# Designing a minibinder for a rhodanese domain-containing protein

The target is a rhodanese domain-containing protein from Candidatus Pelagibacterales.

Target sequence: MSEIFNIPSEKIKDFLNDNSNSVVLDVRTEEEWNGVGRPDAESLNSKTLFISLLLGPDRKKNENFVKEFLDKKISKKDNVLIICRSGVRSMAAAKLLQEQGYKNLINISDGFEGNPATGEGWKKSNLPCK

Starting binder: DRNEKILKKILEKARELYRSKNYDKALEVILEFDYYADDDYIAKKGIGKEMYIELYEMFQEIMK

Predicted complex (target, then binder):
Amino acid sequence: MSEIFNIPSEKIKDFLNDNSNSVVLDVRTEEEWNGVGRPDAESLNSKTLFISLLLGPDRKKNENFVKEFLDKKISKKDNVLIICRSGVRSMAAAKLLQEQGYKNLINISDGFEGNPATGEGWKKSNLPCK
Amino acid sequence: DRNEKILKKILEKARELYRSKNYDKALEVILEFDYYADDDYIAKKGIGKEMYIELYEMFQEIMK
């Protein structure tokens, strides 16, 4: 199996600039998107996708996560950078997509809101938000 | 504090499941801590930060 690469938010701008066929997948809940904010990868000449790995405040498994991603018709040759709050859900999501044959999976290891082991997060890294 | 007490319980449960090699259920419990780990309160300061790092390291070992 291919390795899932971890990068912190401080490297994202350079990564997207160097890799034009990339998408950013936000796997947080709808409540987090609306309440905390959203990454704006479009301002970095990329695309933002929003598909929850866990649903609602109860954190129920989204049984349709893989189907919803496959319906977006993202090429298996594209880079898929996956973000959640802190890098935990996004790594789990990456493993699920790896099982579907995606080989260019990148975990944003400090997430949107930061991780004390890995970094400050997208929101605090001078990256565009919406 | 309340989130700190909840995170301690999550840590204890994750340790038990990890030691017993019940990795699927340990992962479910570790995903729960992300919900209670407030990055402005627990994840960034004091004893909460240390617990978060331990849970995160356990997560990384499971995902290897």
């Amino acid at each position: 199996m291919s390795e899932i690469f971890n990068i912190p938010s401080e490297k994202i701008k350079d990564f997207l600039n160097d890799n034009s066929n990339s998408v950013v997948l936000d796997v947080r809940t709808e409540e987090e998107w609306n309440g905390v904010g959203r990454p704006d990868a479009e301002s970095l000449n990329s695309k933002t996708l929003f598909i929850s790995l866990l649903l609602g405040p109860d954190r129920k498994k989204n049984e349709n996560f893989v189907k919803e991603f496959l319906d977006k018709k993202i090429s298996k040759k594209d880079n898929v950078l996956i973000i959640c709050r802190s890098g935990v859900r996004s790594m789990a999501a990456a493993k699920l997509l790896q099982e579907q044959g995606y080989k260019n999976l990148i975990n944003i290891s400090d997430g949107f809101e930061g991780n004390p082991a890995t970094g400050e997060g997208w929101k605090k890294s001078n990256l565009p938000c919406k | 504090d309340r989130n700190e007490k909840i995170l301690k319980k999550i840590l204890e449960k994750a340790r038990e499941l990890y030691r017993s090699k019940n990795y699927d259920k340990a992962l479910e419990v570790i995903l729960e801590f992300d919900y209670y780990a407030d990055d402005d309160y627990i994840a960034k300061k004091g004893i909460g930060k240390e617990m978060y790092i331990e849970l995160y390291e356990m997560f990384q070992e499971i995902m290897k």

Every structure and binding outcome here is predicted by computation, not measured.

## The binder's helices and the surface around target Val88

Would swapping binder phenylalanine 59 to leucine hurt binding? The starting design has no reliable placement on the target, so Phe59's contacts are unknown.

Prediction: No, it should help greatly, and this variant becomes the baseline. Leu59, in the binder's fourth helix, rests against target Val88 and Met91. A smaller, more adaptable hydrophobic side chain probably fits this patch better than a rigid ring.

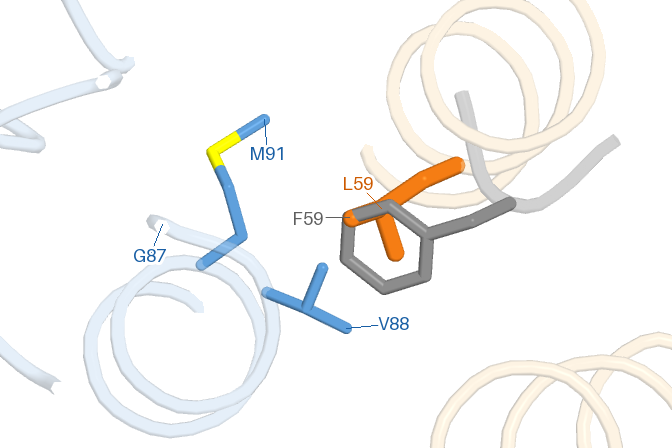
Phenylalanine 59 to leucine beside target Gly87, Val88 and Met91, with the old side chain gray, the new one orange and target residues blue. Throughout, dashed lines are the polar contacts of just the one model drawn; some don't hold up in repeat predictions, and the text doesn't count them.

Is the aspartate 38 to glutamate variant a worse binder than the baseline? Asp38 lies in a binder loop and has no consistent target partner.

Prediction: No, they are comparable, and Asp38 stays. Glu38 reaches target Arg85, but the contact apparently adds little.

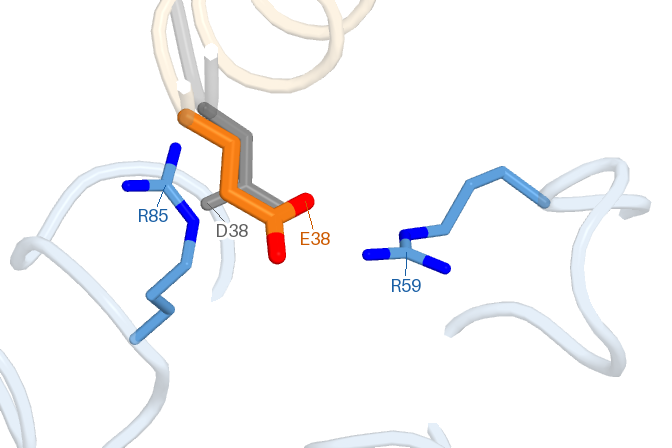
Aspartate 38 to glutamate near target Arg59 and Arg85.

How does predicted affinity change with leucine 27 to alanine, leucine 31 to glutamine and aspartate 34 to histidine, all in the binder's second helix? Leu27 touches target Ala92, and Leu31 meets target Val88 and Arg89. Asp34 makes a salt bridge and a backbone hydrogen bond with target Arg85, hydrogen-bonds to Ser86 and touches Val88.

Prediction: It falls sharply, and the swaps are dropped. The binder can no longer be placed reliably. Losing hydrophobic surface and a negative charge could explain this, though no single swap can be blamed.

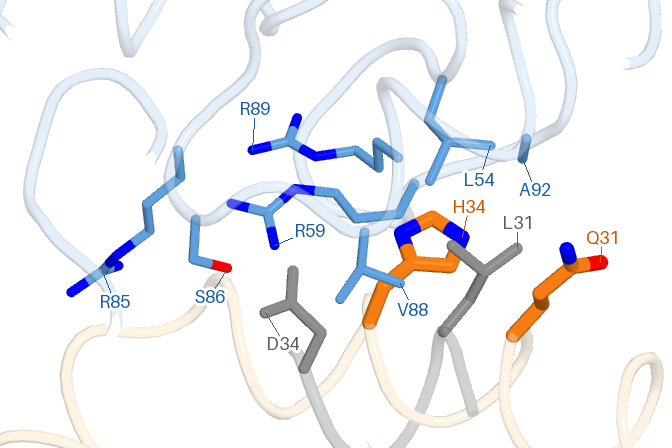
Aspartate 34 to histidine and leucine 31 to glutamine near target Arg85, Ser86, Val88 and Arg89.

Would combining aspartate 38 to tyrosine, lysine 49 to phenylalanine and tyrosine 56 to lysine weaken the binder's hold? Asp38 lacks a steady partner, Lys49 touches target Pro116, and Tyr56 hydrogen-bonds to target Asn6 and Asn107 while leaning on Thr118.

Prediction: Yes, it is expected to hurt badly, so the baseline stands. No dependable bound arrangement emerges. Trading Tyr56's ring for a charge may contribute, but the swaps' effects cannot be separated.

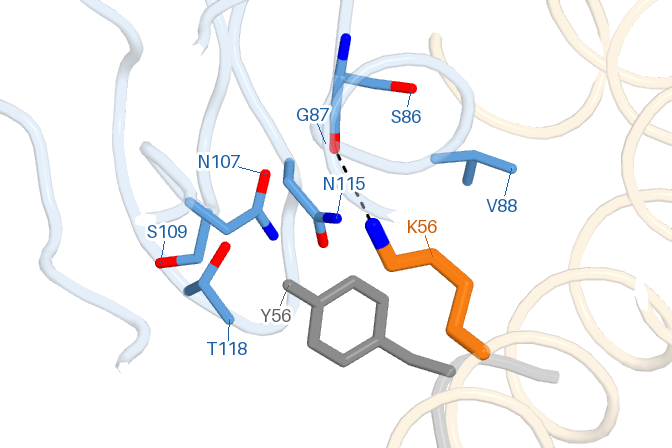
Tyrosine 56 to lysine near target Asn107, Ser109 and Thr118.

## The target loops at Pro57 and Pro116

Does the tyrosine 35 to leucine variant bind worse than the baseline? Tyr35, in the binder's second helix, hydrogen-bonds to the backbone of target Pro57 and lies against Arg59.

Prediction: Yes, it is modelled as worse and is set aside. Leu35 still touches target Arg59 but loses the hydrogen bond. This swap alone cannot show whether the hydroxyl or the ring matters.

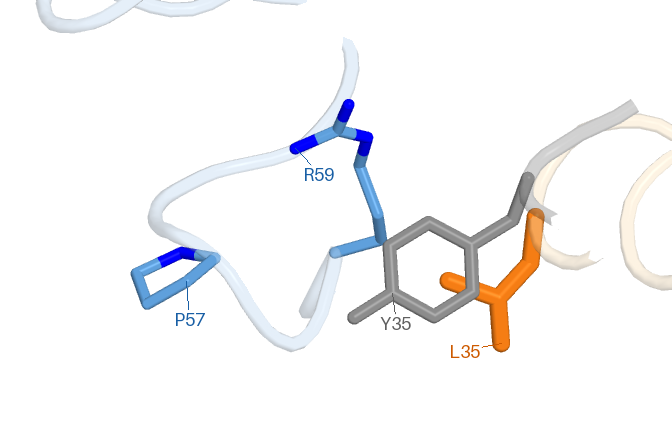
Tyrosine 35 to leucine beside target Pro57 and Arg59.

What happens to predicted affinity with lysine 49 to arginine? Lys49, in the binder's fourth helix, contacts target Pro116.

Prediction: It holds steady, and Lys49 remains. Arg49 meets the same proline, suggesting that either long, positive side chain serves.

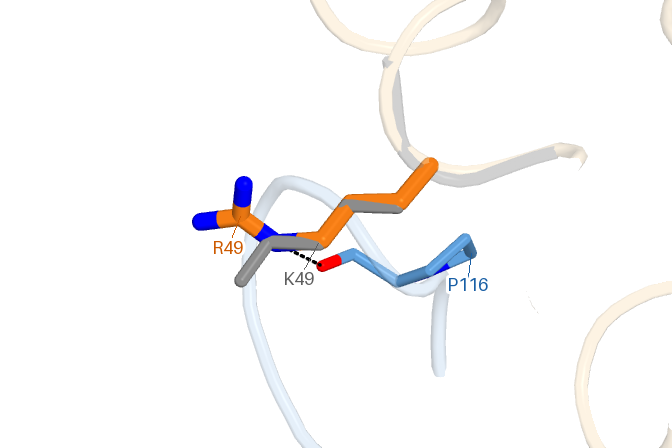
Lysine 49 to arginine beside target Pro116.

Would swapping binder tyrosine 35 to phenylalanine hurt binding? Tyr35 touches target Arg59 and hydrogen-bonds to the Pro57 backbone.

Prediction: No, it likely has no real effect, and Tyr35 stays. Phe35 keeps only the Arg59 contact, while binder Tyr56 gains hydrogen bonds to the backbone of target Gly87 and Ser109. Given leucine's poorer showing, the ring seems more important than the hydroxyl, perhaps because aromatic faces pair well with arginine.

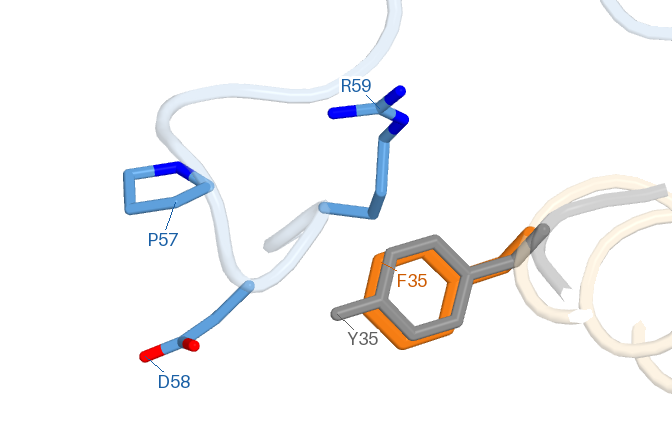
Tyrosine 35 to phenylalanine beside target Pro57, Asp58 and Arg59.

## The target helix from Val88 to Lys95

Is the methionine 63 to valine variant worse than the baseline? Met63, near the end of the binder's fourth helix, touches target Met91 and Lys95.

Prediction: No, it should bind better, and it becomes the baseline. Val63 keeps both contacts and adds target Ile4, suggesting that a compact side chain fits more snugly. Elsewhere, binder Asp38 gains a salt bridge with target Arg59, although it also nears the like-charged Glu32.

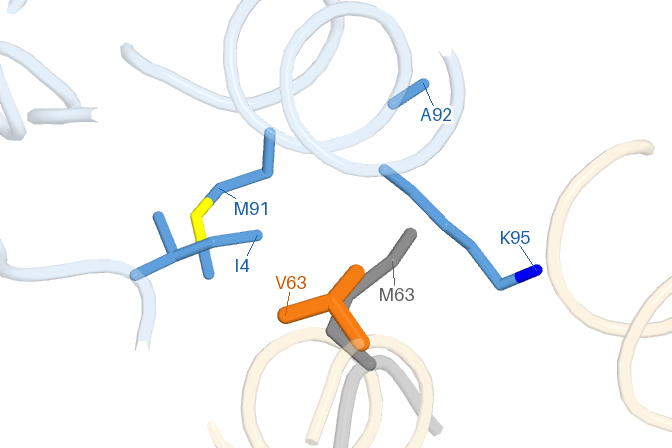
Methionine 63 to valine among target Ile4, Met91, Ala92 and Lys95.

How does predicted affinity respond to leucine 55 to valine? Leu55, in the same binder helix, only grazes target Val88.

Prediction: It rises, and Val55 joins the baseline. Its own contact is just as faint and does not explain the gain. The smaller residue may let its neighbors settle: binder Tyr52 now hydrogen-bonds to target Arg85 and touches Val88, while binder Tyr56 trades a hydrogen bond with target Asn107 for one to the Ser86 backbone.

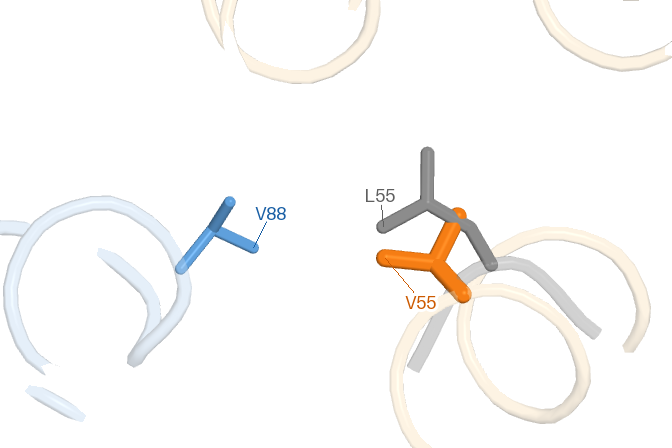
Leucine 55 to valine beside target Val88.

## The target's positive charges at Arg59, Lys61 and Arg85

Would swapping binder aspartate 34 to glutamine hurt binding? Asp34 now forms salt bridges with target Arg59 and Arg85, hydrogen-bonds with Arg85 and Ser86, and touches Val88.

Prediction: Yes, a large loss is expected, so Asp34 stays. Gln34 lies against target Val88 and Arg89 without those polar bonds. Binder Tyr35 also loses target Pro57, and binder Tyr52 loses target Arg85 and Val88. The short, negative side chain probably anchors this whole network.

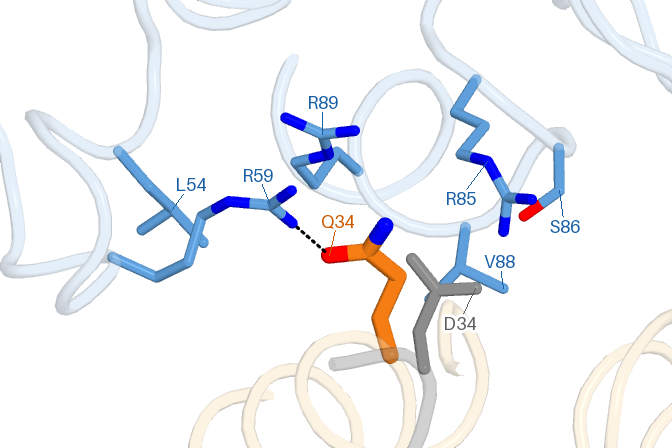
Aspartate 34 to glutamine near target Arg59, Arg85, Ser86, Val88 and Arg89.

Is binder aspartate 38 to glutamate a step down from the present baseline? Asp38 now forms salt bridges with target Arg59 and Arg85, close to Glu32.

Prediction: No, the two should bind comparably, and Asp38 remains. Glu38, still near target Glu32, keeps the Arg59 bridge but merely touches Arg85. Binder Asp34 loses its own Arg59 bridge, so these particular pairings appear dispensable.

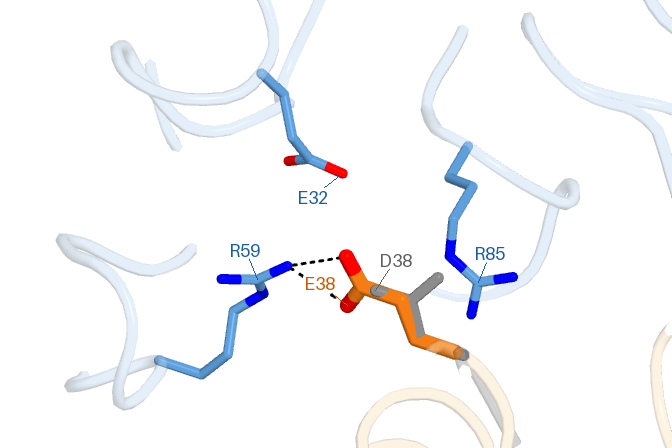
Aspartate 38 to glutamate among target Glu32, Arg59 and Arg85.

What does glutamate 28 to aspartate do to predicted affinity? Glu28, in the binder's second helix, makes no lasting contact with the target.

Prediction: It stays about level, and the swap is not kept. Asp28 forms a salt bridge with target Lys61, which may be too exposed to water to add much.

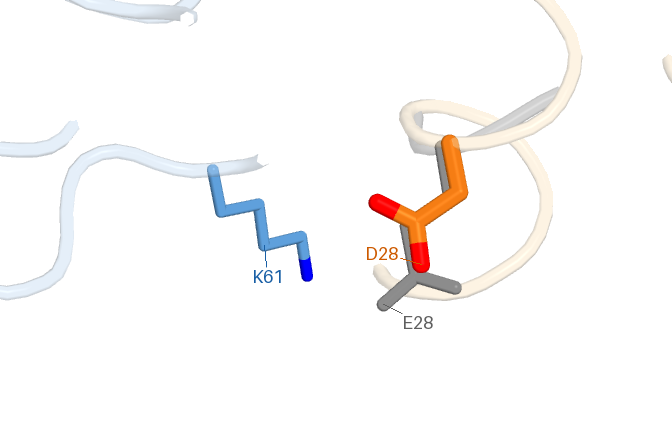
Glutamate 28 to aspartate beside target Lys61.

## Along the binder's fourth and second helices

Would swapping binder tyrosine 56 to tryptophan hurt binding? Tyr56 hydrogen-bonds to target Asn115 and the backbone of Ser86 and Ser109, and rests on Gly87 and Thr118.

Prediction: No, little change is expected, and the baseline stands. Trp56 covers target Asn6, Gly87, Ser109, Ala117 and Thr118, and binder Ile53 also reaches Ala117. Broader packing may offset the lost hydrogen bonds.

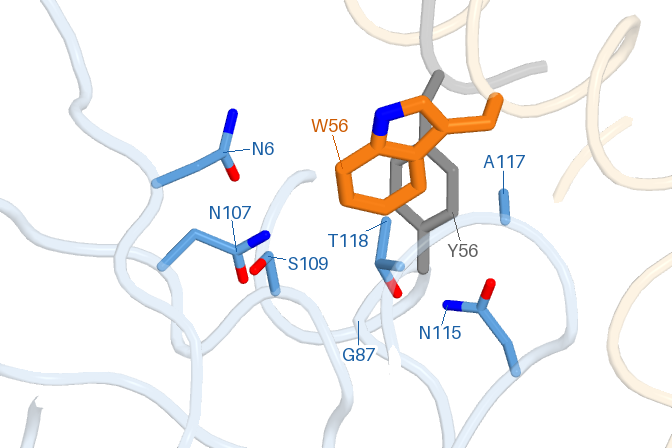
Tyrosine 56 to tryptophan among target Asn6, Gly87, Ser109, Ala117 and Thr118.

Is the valine 63 to phenylalanine variant worse than the baseline? Binder Val63 touches target Ile4, Met91 and Lys95, and makes a backbone hydrogen bond with Gln98.

Prediction: Yes, predicted binding is far worse, so Val63 stays. Phe63 contacts only target Ala92 and Lys95. The ring is probably too bulky for the niche between Ile4 and Met91.

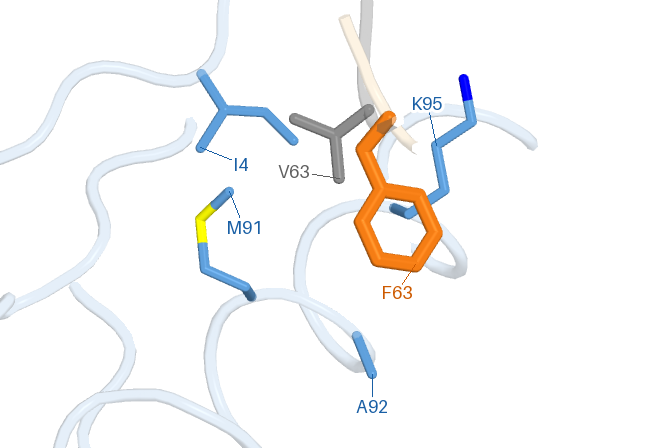
Valine 63 to phenylalanine among target Ile4, Met91, Ala92 and Lys95.

How does predicted affinity change when the binder combines glutamate 28 to aspartate, glycine 48 to leucine and tyrosine 56 to methionine? Glu28 has no regular partner, Gly48 brushes target Pro116, and Tyr56 engages target Ser86, Gly87, Ser109, Asn115 and Thr118.

Prediction: It rises, and all three swaps enter the baseline. Asp28 pairs with target Lys61, Leu48 only skims Pro116, and Met56 lies against Gly87. Binder Ile53 reaches target Ala117, and binder Gln60 hydrogen-bonds to the target's Ile4 backbone. Leucine may steady the fourth helix, or flexible methionine may let it settle, but neither is tested alone. Asp28 by itself made little difference.

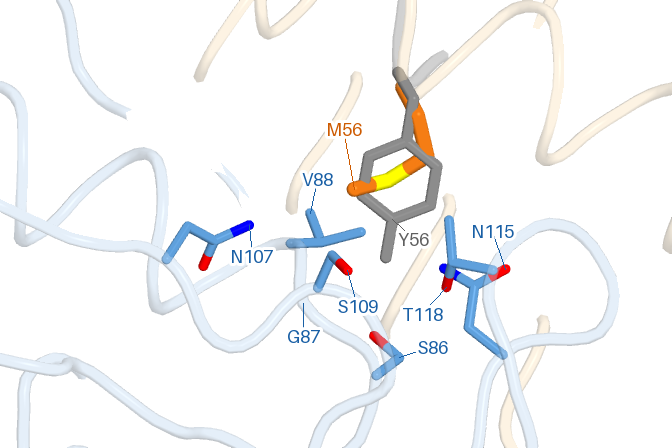
Tyrosine 56 to methionine near target Ser86, Gly87, Ser109, Asn115 and Thr118.

Would swapping binder aspartate 28 to leucine hurt binding? Asp28 forms a salt bridge with target Lys61.

Prediction: No, there is likely no real effect, and Asp28 remains. Leu28 finds no stable partner, and binder Ile62 loses touch with target Lys95. Again, the Lys61 bridge seems to contribute little.

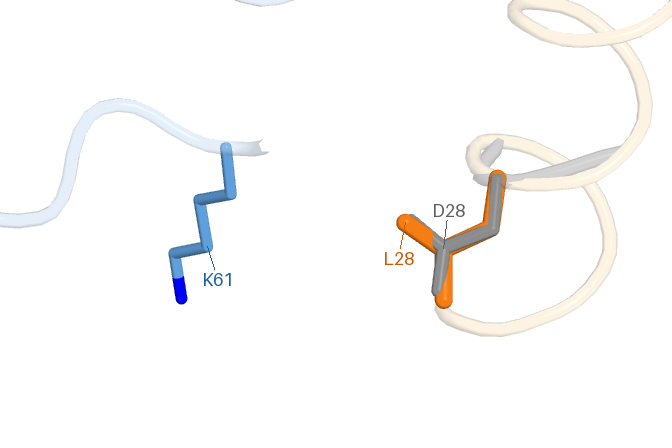
Aspartate 28 to leucine beside target Lys61.

## What the target wants from a binder

The best design carries Asp28, Leu48, Val55, Met56, Leu59 and Val63 in place of the starting residues. It is predicted to bind far better than the start, through a confidently modelled interface.

Final binder: DRNEKILKKILEKARELYRSKNYDKALDVILEFDYYADDDYIAKKGILKEMYIEVMEMLQEIVK

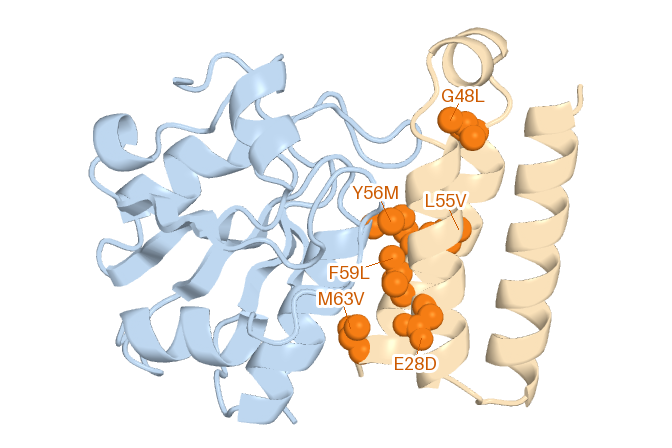
The final complex, with the target pale blue, the binder pale orange and side chains that differ from the start as orange spheres.

On the binder's second helix, the predictions favor aspartate at 34, facing target Arg85 and Ser86, and an aromatic ring at 35 against target Arg59. Binder Leu27 and Leu31 cover target Val88, Arg89 and Ala92, though their separate contributions are untested. On the fourth helix, modest hydrophobic side chains fare best: valine at 55, leucine at 59 and valine at 63, along target Val88, Met91 and Ile4.

Other binder positions look more tolerant. Position 56 accepts tyrosine, tryptophan or, alongside Leu48 and Asp28, methionine. Position 38 takes either acid, 49 takes lysine or arginine, and 28 needs no salt bridge.

The predictions argue against phenylalanine at 59 or 63, losing the ring at 35, and removing the negative charge at 34.